# Designing a minibinder against a rice UspA domain-containing protein

The binder covered a surface built from an exposed β-strand edge and the helices on either side of it. The target was a UspA domain-containing protein from rice (Oryza sativa subsp. japonica), and the binder was a 68-residue miniprotein. All structures and effects on binding described here were computed, and none was tested experimentally.

Target sequence: MAGEGGAEEEKVYVAVGGEPERCLPTLRWALSYTPAGSTLVLLYVHRPDAMIPIFTGARVPVCVLKDEVINVHRQKERSIVQERLRIFTAECESKQVHTEVIIAENDSIGLGIVKLIEEHKIGTLIMGAGYYGQTS

Starting design: SLKFRLEPLGGNGIILIIRSPPSPEQLLKAMKKFVEIAKEVKNAEDMTEEELEEFAEENAEKLAEEEQ

Predicted starting complex, target first:
């Protein structure tokens, strides 16, 4: 019987993303809310760029770009997401809170959150406005 | 327990706590409204802790209720 969470699952979920300086206050609040010994799960919904900047500075739709150019940009996006997550998880570790990370992609941040809530049967979710509205 | 709570976050910030999430439609509506509430708090002049708590409670009720 290797079930999750004996008598109390104790998982708290927090939506994170965007620039770390703007998200860290929300994360710190979520850490203080999370009981000792519980797990804080970071939800990161990445919205892939639909308009990609080219050398001239102009932004163009992905549909007019070669796959090679798109793939390079997607790798840059992934690197940024990973860098941000390292900052967030380091903050959690500094507070001695067990951390898990769930990354999803969606063209809509709100829909991405809704899908994660349903998929993971999330009972408690914390979010700040800075992440949700930062690039809308 | 309430499905939506708002809690003050220092510096004219506010946090949304969602418990026992409702239907996807209600959730999307609540998150959109939360963004508008957060903009309102950010634009307000300095509020006392008591004022911010009252503001948070009043607006949390709005998140839970749909148009009558």
């Amino acid at each position: 019987m290797a079930g999750e969470g004996g008598a109390e699952e104790e998982k708290v979920y927090v939506a994170v993303g965007g620039e770390p300086e703007r998200c860290l206050p929300t994360l710190r609040w979520a850490l203080s809310y999370t009981p000792a010994g519980s797990t804080l799960v970071l939800l990161y919904v990445h919205r892939p760029d639909a308009m990609i900047p080219i050398f001239t500075g102009a932004r163009v739709p992905v549909c007019v770009l070669k796959d090679e150019v798109i793939n390079v940009h997607r790798q840059k996006e992934r690197s940024i997401v990973q860098e941000r997550l390292r900052i967030f998880t380091a903050e959690c570790e500094s507070k001695q809170v067990h951390t898990e990370v769930i990354i999803a992609e969606n063209d809509s941040i709100g829909l991405g959150i809704v899908k994660l809530i349903e998929e993971h049967k999330i009972g408690t979710l914390i979010m700040g406005a800075g992440y949700y509205g930062q690039t809308s | 327990s309430l499905k939506f709570r708002l809690e003050p976050l220092g510096g004219n910030g506010i946090i949304l706590i969602i418990r026992s999430p409702p239907s996807p439609e209600q959730l999307l509506k609540a998150m959109k409204k939360f963004v508008e509430i957060a903009k309102e708090v950010k634009n307000a002049e300095d509020m006392t802790e008591e004022e911010l708590e009252e503001f948070a409670e009043e607006n949390a009720e709005k998140l839970a209720e749909e148009e009558q």

At the outset, binder L16, I18 and S20 formed backbone hydrogen bonds with target M127, L125 and G123, respectively. On one side of this pairing, binder E7, L9, I15 and I17 gathered around target W29. On the other, the binder's first helix lay along the target from I117 to Y132.

## Trial 1: P8→Q/P21→W/P24→V

With P8→Q/P21→W/P24→V, predicted affinity was far lower than for the starting design, and no reliable binding mode emerged. Binder P8 had only grazed target W29, but P21 had rested on target I117, I122 and G123, and P24 on V114. Proline restricts the backbone, so replacing three may have loosened the binder, and tryptophan may have crowded the loop.

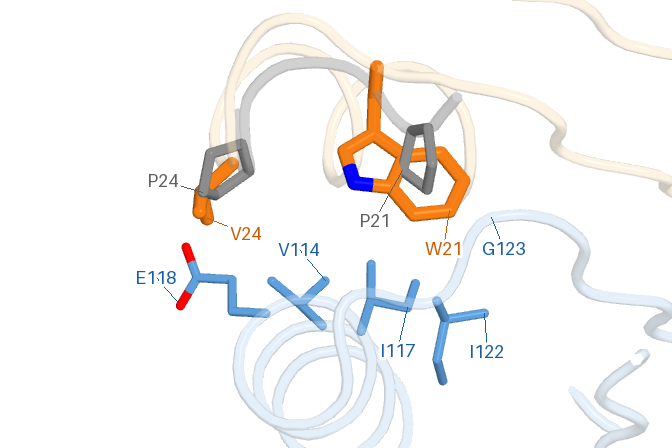
P21→W and P24→V near target V114, I117 and I122, with old side chains gray, new ones orange and target residues blue. The close-ups each come from a single predicted structure, whose polar contacts are dashed; some don't hold up in repeat predictions, and the text doesn't count them.

## Trial 2: I18→F/R19→Y

The I18→F/R19→Y variant was predicted to bind much more weakly and could not be placed with confidence. Binder I18 had both hydrogen-bonded to and packed against target L125, while R19 had brushed Y33, G123 and T124. Two aromatic rings may have been too bulky for this closely paired strand.

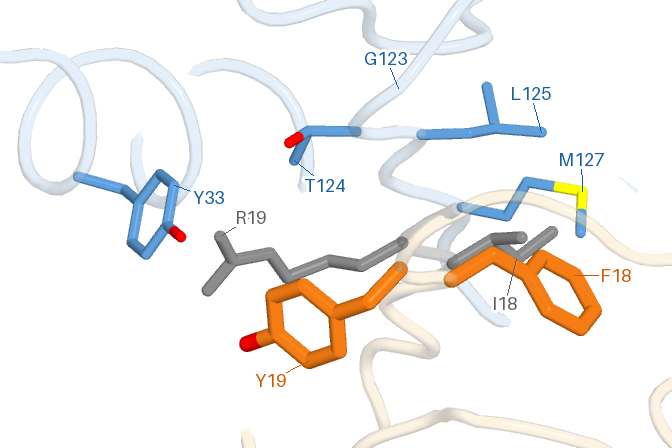
I18→F and R19→Y beside target Y33, T124 and L125.

## Trial 3: L16→I/P21→F/F34→H

L16→I/P21→F/F34→H lowered predicted affinity sharply, leaving the binder's position uncertain. Binder L16 and F34 had both lain against target M127, with F34 also covering G128 and A129. A branch nearer the backbone at 16 and a polar ring at 34 could have spoiled that hydrophobic cluster, although the loss of P21 was another candidate.

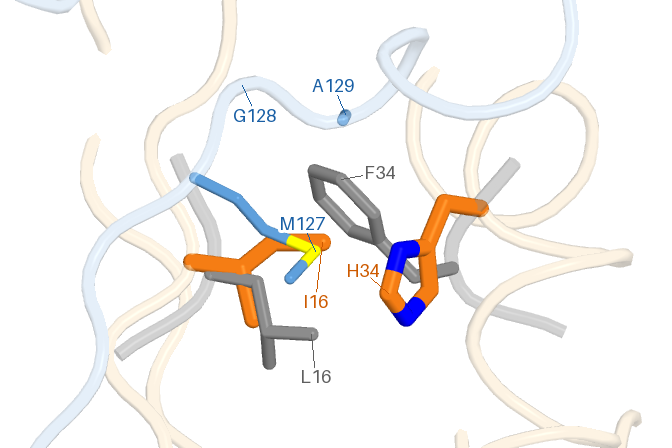
L16→I and F34→H around target M127, G128 and A129.

## Trial 4: P24→V/L27→Y

Predicted binding was far worse after P24→V/L27→Y. Binder V24 still touched target V114, and Y27 added I113 to leucine's partners, V114 and I117. Binder I14 and A38 also gained contacts with target A129. However, binder L16, L28 and M31 lost target M127, L111 and G110, respectively, suggesting that accommodating the new side chains shifted the packing elsewhere.

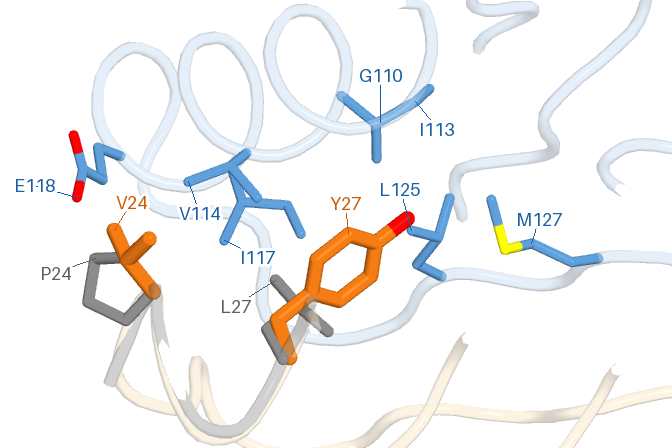
L27→Y and P24→V against target I113, V114 and I117.

## Trial 5: I15→E/S20→Y/P24→L

I15→E/S20→Y/P24→L gave much lower predicted affinity and no dependable complex. Glutamate put a charge where binder I15 had met the ring of target W29, a plausible penalty. The other edits enlarged the residues facing target G123 and V114, so the cause remained unresolved.

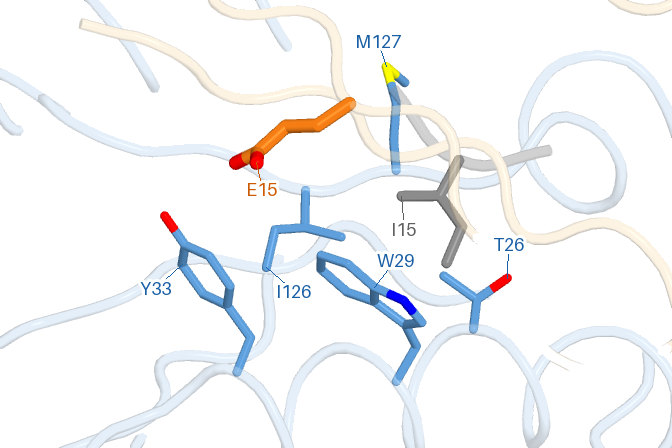
I15→E near target T26 and W29, with the variant laid onto the earlier design's pose.

## Trial 6: I15→V/L27→V

The I15→V/L27→V variant was predicted to bind more tightly and became the best design so far. Binder V15 kept the contact with target W29, while V27 kept V114 but no longer reached I117. Both side chains stayed hydrophobic while shrinking by one carbon. They may have let the surfaces settle together more easily, but neither edit was tested alone.

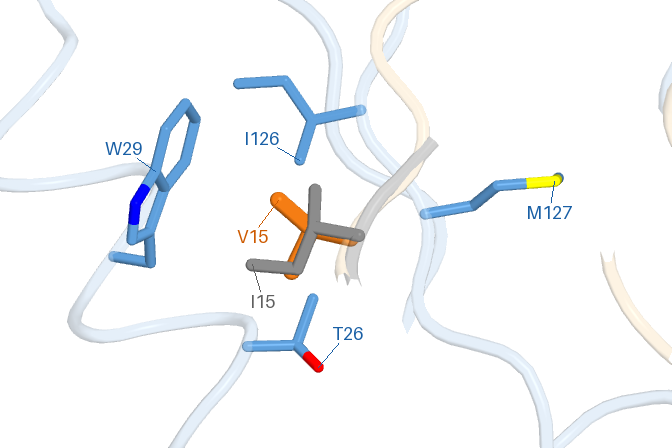
I15→V beside target T26, W29 and I126.

## Trial 7: N12→L/K62→E

N12→L/K62→E was predicted to bind far worse than the new best design, with no convincing placement on the target. Neither binder residue had made a stable target contact, so the interface offered no explanation. Asparagine can adopt turn conformations that leucine disfavors, and may have supported the loop between the binder's strands.

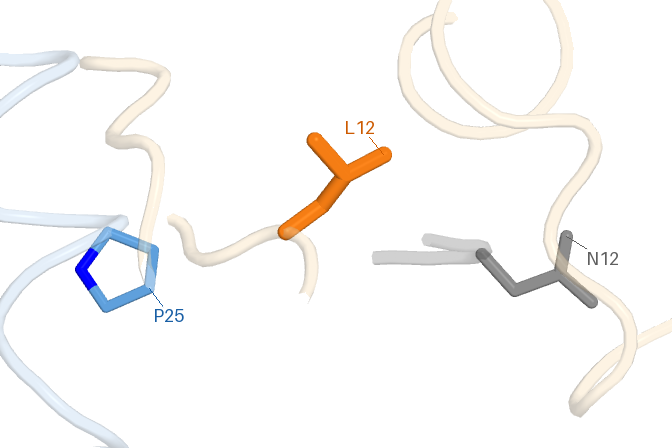
N12→L and target P25, with the variant laid onto the earlier design's pose.

## Trial 8: E7→D/I17→Q/A38→S

Predicted affinity fell steeply with E7→D/I17→Q/A38→S, and the binding mode became uncertain. Binder E7 and I17 had packed against target W29, while A38 had skimmed A129. Shortening residue 7 while keeping its charge, and making residue 17 polar, probably gave the tryptophan a poorer surface to rest on.

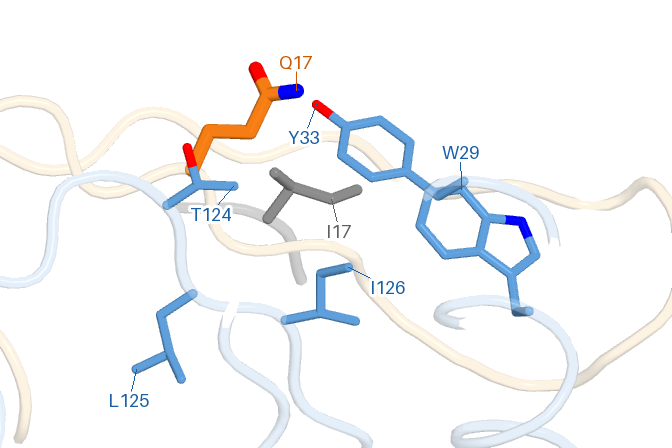
I17→Q near target W29, Y33 and I126, with the variant laid onto the earlier design's pose.

## Trial 9: P8→W/P24→H/F34→L

The P8→W/P24→H/F34→L variant was expected to bind much more weakly and lacked a trustworthy pose. Binder P24 had sat against target V114 and E118, and F34 across M127, G128 and A129. Leucine may have covered that stretch less well than a flat ring, though either proline replacement could also have been responsible.

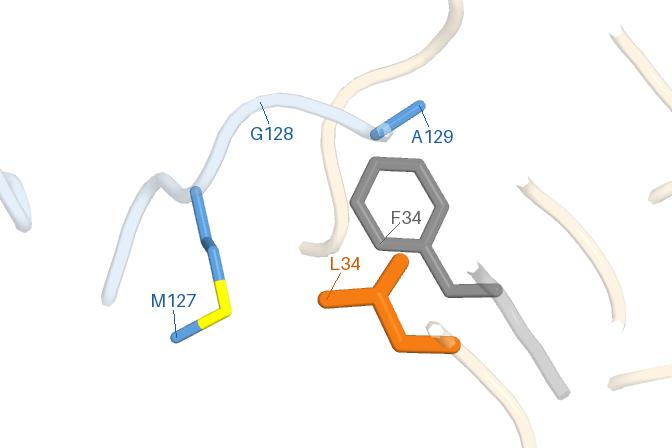
F34→L opposite target M127, G128 and A129.

## Trial 10: E7→A/E25→R/E53→K

E7→A/E25→R/E53→K raised predicted affinity, and all three edits joined I15→V/L27→V in the best design so far. Binder A7 still packed against target W29, and V35 gained a contact with G133. Binder positions 25 and 53 had no persistent target contact before or after. Removing a charge beside W29 may have helped, as may making the binder less negative toward an acidic target, but the contributions were not separated.

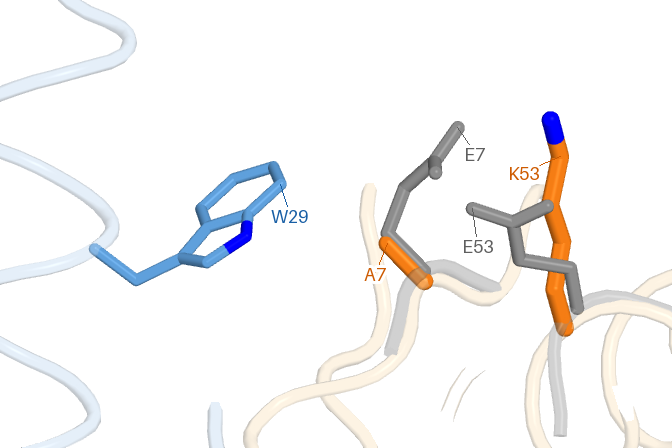
E7→A and E53→K, shown with target W29.

## Trial 11: N12→L/G13→N/N59→M

With N12→L/G13→N/N59→M, predicted binding was far worse, and no pose was credible. None of these binder positions had consistently touched the target, so contacts did not account for the loss. N12→L had also appeared in trial 7, raising the suspicion that the turn mattered to the binder's shape.

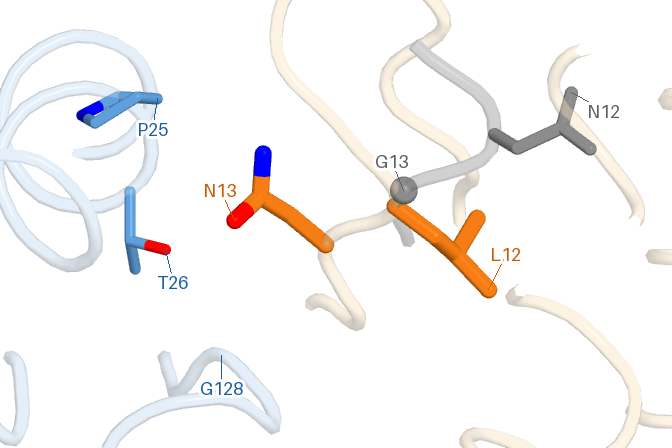
G13→N and N12→L with target P25, T26 and G128, the variant laid onto the earlier design's pose.

## Trial 12: P24→S/E54→A

P24→S/E54→A left predicted affinity essentially unchanged and was not kept. Binder S24 remained against target V114 and replaced proline's packing on E118 with a hydrogen bond, apparently an even exchange. Binder position 54 made no lasting target contact in either form.

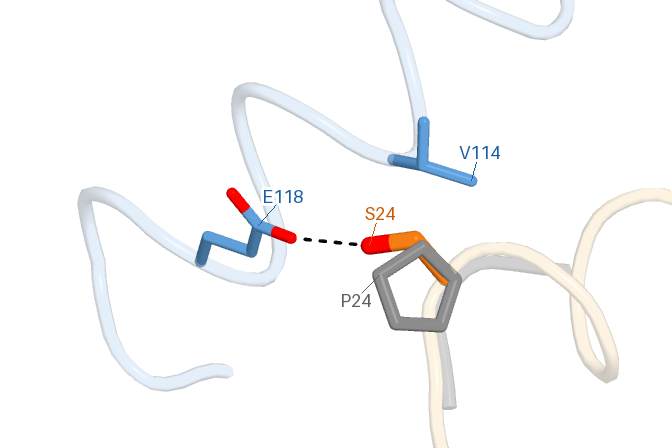
P24→S beside target V114 and E118.

## Trial 13: P24→S/N43→A/E65→K

The P24→S/N43→A/E65→K variant was predicted to bind more weakly. Binder S24 again touched target V114 and hydrogen-bonded to E118, while positions 43 and 65 had no steady partners on the target. Since the serine behaved as in trial 12, an indirect effect of the other edits seemed likelier.

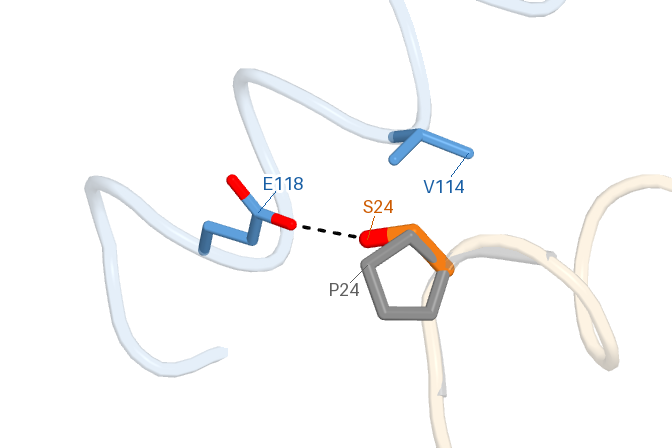
P24→S with target V114 and E118.

## Trial 14: M31→Q/F34→P

M31→Q/F34→P gave far lower predicted affinity, without a well-defined complex. Binder M31 had reached target G110, I113 and M127, next to the patch covered by F34. Glutamine brought a polar amide into this nonpolar site, while proline removed the aromatic ring and probably distorted the binder's helix.

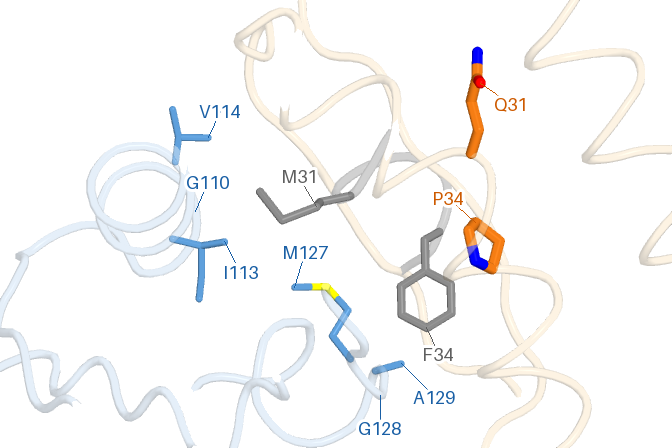
M31→Q and F34→P near target I113, M127 and A129, with the variant laid onto the earlier design's pose.

## Trial 15: L9→A/V35→M

Predicted binding was worse with L9→A/V35→M. Binder A9 retained target W29 but lost P25, which the longer leucine had reached. Binder M35 touched target Y132, whereas valine had touched G133. The reduced coverage at P25 was a plausible cost, though the methionine could also have contributed.

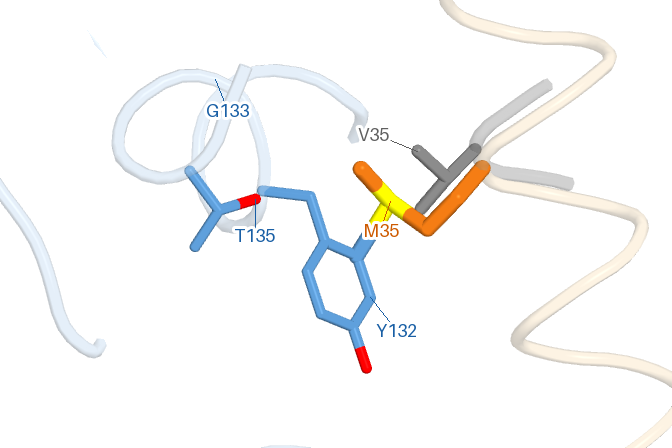
V35→M near target Y132, G133 and T135.

## Trial 16: I17→M/M31→V

The I17→M/M31→V variant was predicted to bind more weakly. Binder M17 extended beyond target W29 to Y33, T124 and I126, but V31 lost G110 and I113 and kept only M127. The short valine, which is also less suited to helices, may have cost more than any benefit from the wider reach at 17.

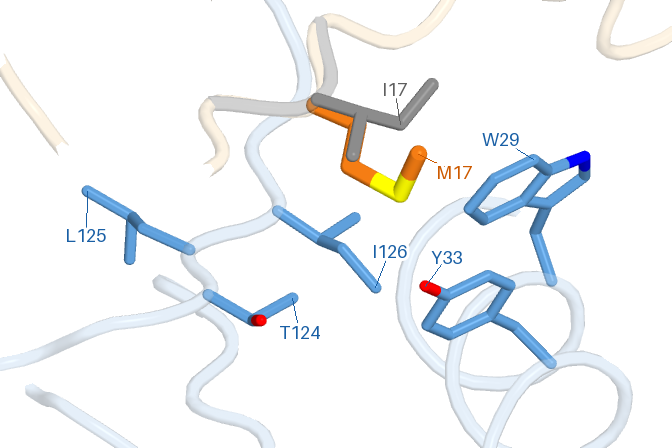
I17→M among target W29, Y33, T124 and I126.

## Trial 17: R5→I/L16→I/V27→Y

R5→I/L16→I/V27→Y greatly lowered predicted affinity and left the pose in doubt. Binder R5 had no regular target contact, but L16 had packed against target M127 and V27 against V114. Isoleucine at 16 and tyrosine at 27 had each appeared in an earlier large loss, suggesting a poor fit without proving it for either.

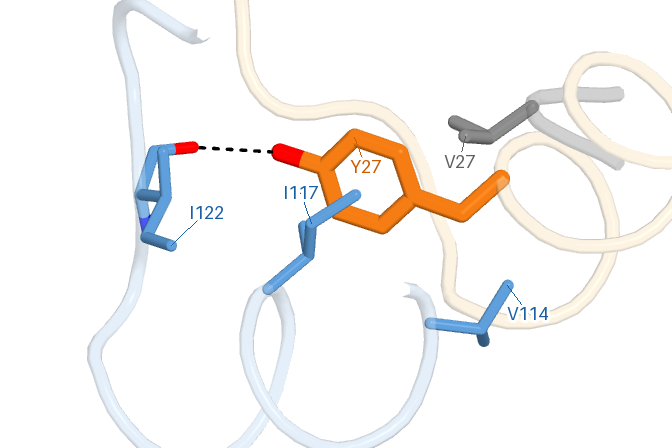
V27→Y near target V114, I117 and I122.

## Trial 18: P24→S/E65→K

Predicted affinity was about the same with P24→S/E65→K, and the best design so far stood. Binder S24 once more met target V114 and hydrogen-bonded to E118, while K65 found no stable partner. This variant differed from that of trial 13 only in retaining N43, which implicated N43→A in that loss, perhaps through the binder's own structure.

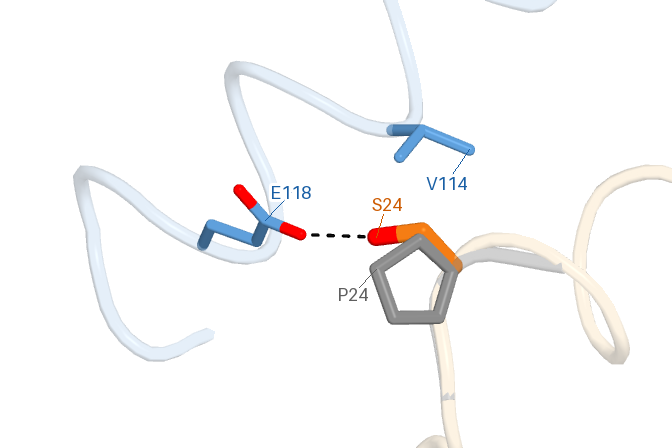
P24→S next to target V114 and E118.

## The final design

The best design overall came from trial 10 and carried E7→A/I15→V/E25→R/L27→V/E53→K. It was predicted to bind far better than the starting design, with a confidently modeled interface. The three backbone pairings persisted, and binder R19 formed a hydrogen bond with target Y33.

Final design: SLKFRLAPLGGNGIVLIIRSPPSPRQVLKAMKKFVEIAKEVKNAEDMTEEELKEFAEENAEKLAEEEQ

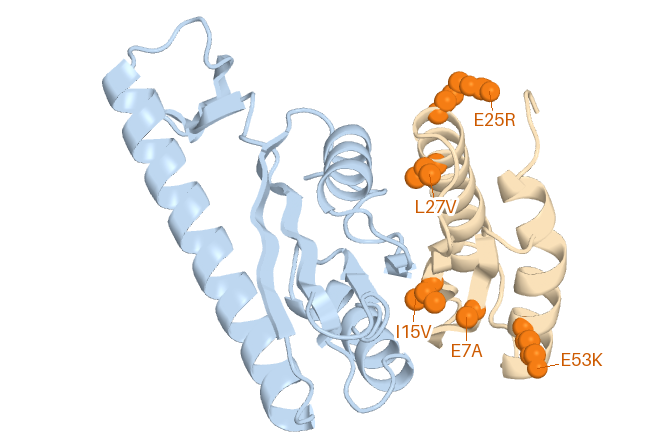
The whole final complex, with the target pale blue, the binder pale orange and side chains that differ from the start as orange spheres.

## What this target wants from a binder

The predictions favored a binder strand paired with target G123, L125 and M127 through S20, I18 and L16, with hydrophobic packing on both sides. Around target W29, they favored nonpolar side chains: alanine at binder position 7, leucine at 9 to reach P25 as well, valine at 15 and isoleucine at 17.

On the other side, they favored binder P21 against target I117 and I122, a small proline or serine at 24, and a compact valine at 27 against V114. Binder L28 covered target G110, L111 and V114, the long M31 spanned I113 and M127, F34 lay across M127 to A129, and V35 met G133.

Because edits came in groups, most single-position preferences remained inferences. The predictions argued against bulky residues at binder positions 18 to 21, 24 and 27, polar ones at 15, 17, 31 and 34, and shortening 9 or 31. They also favored keeping N12 and N43, although neither held a steady contact with the target.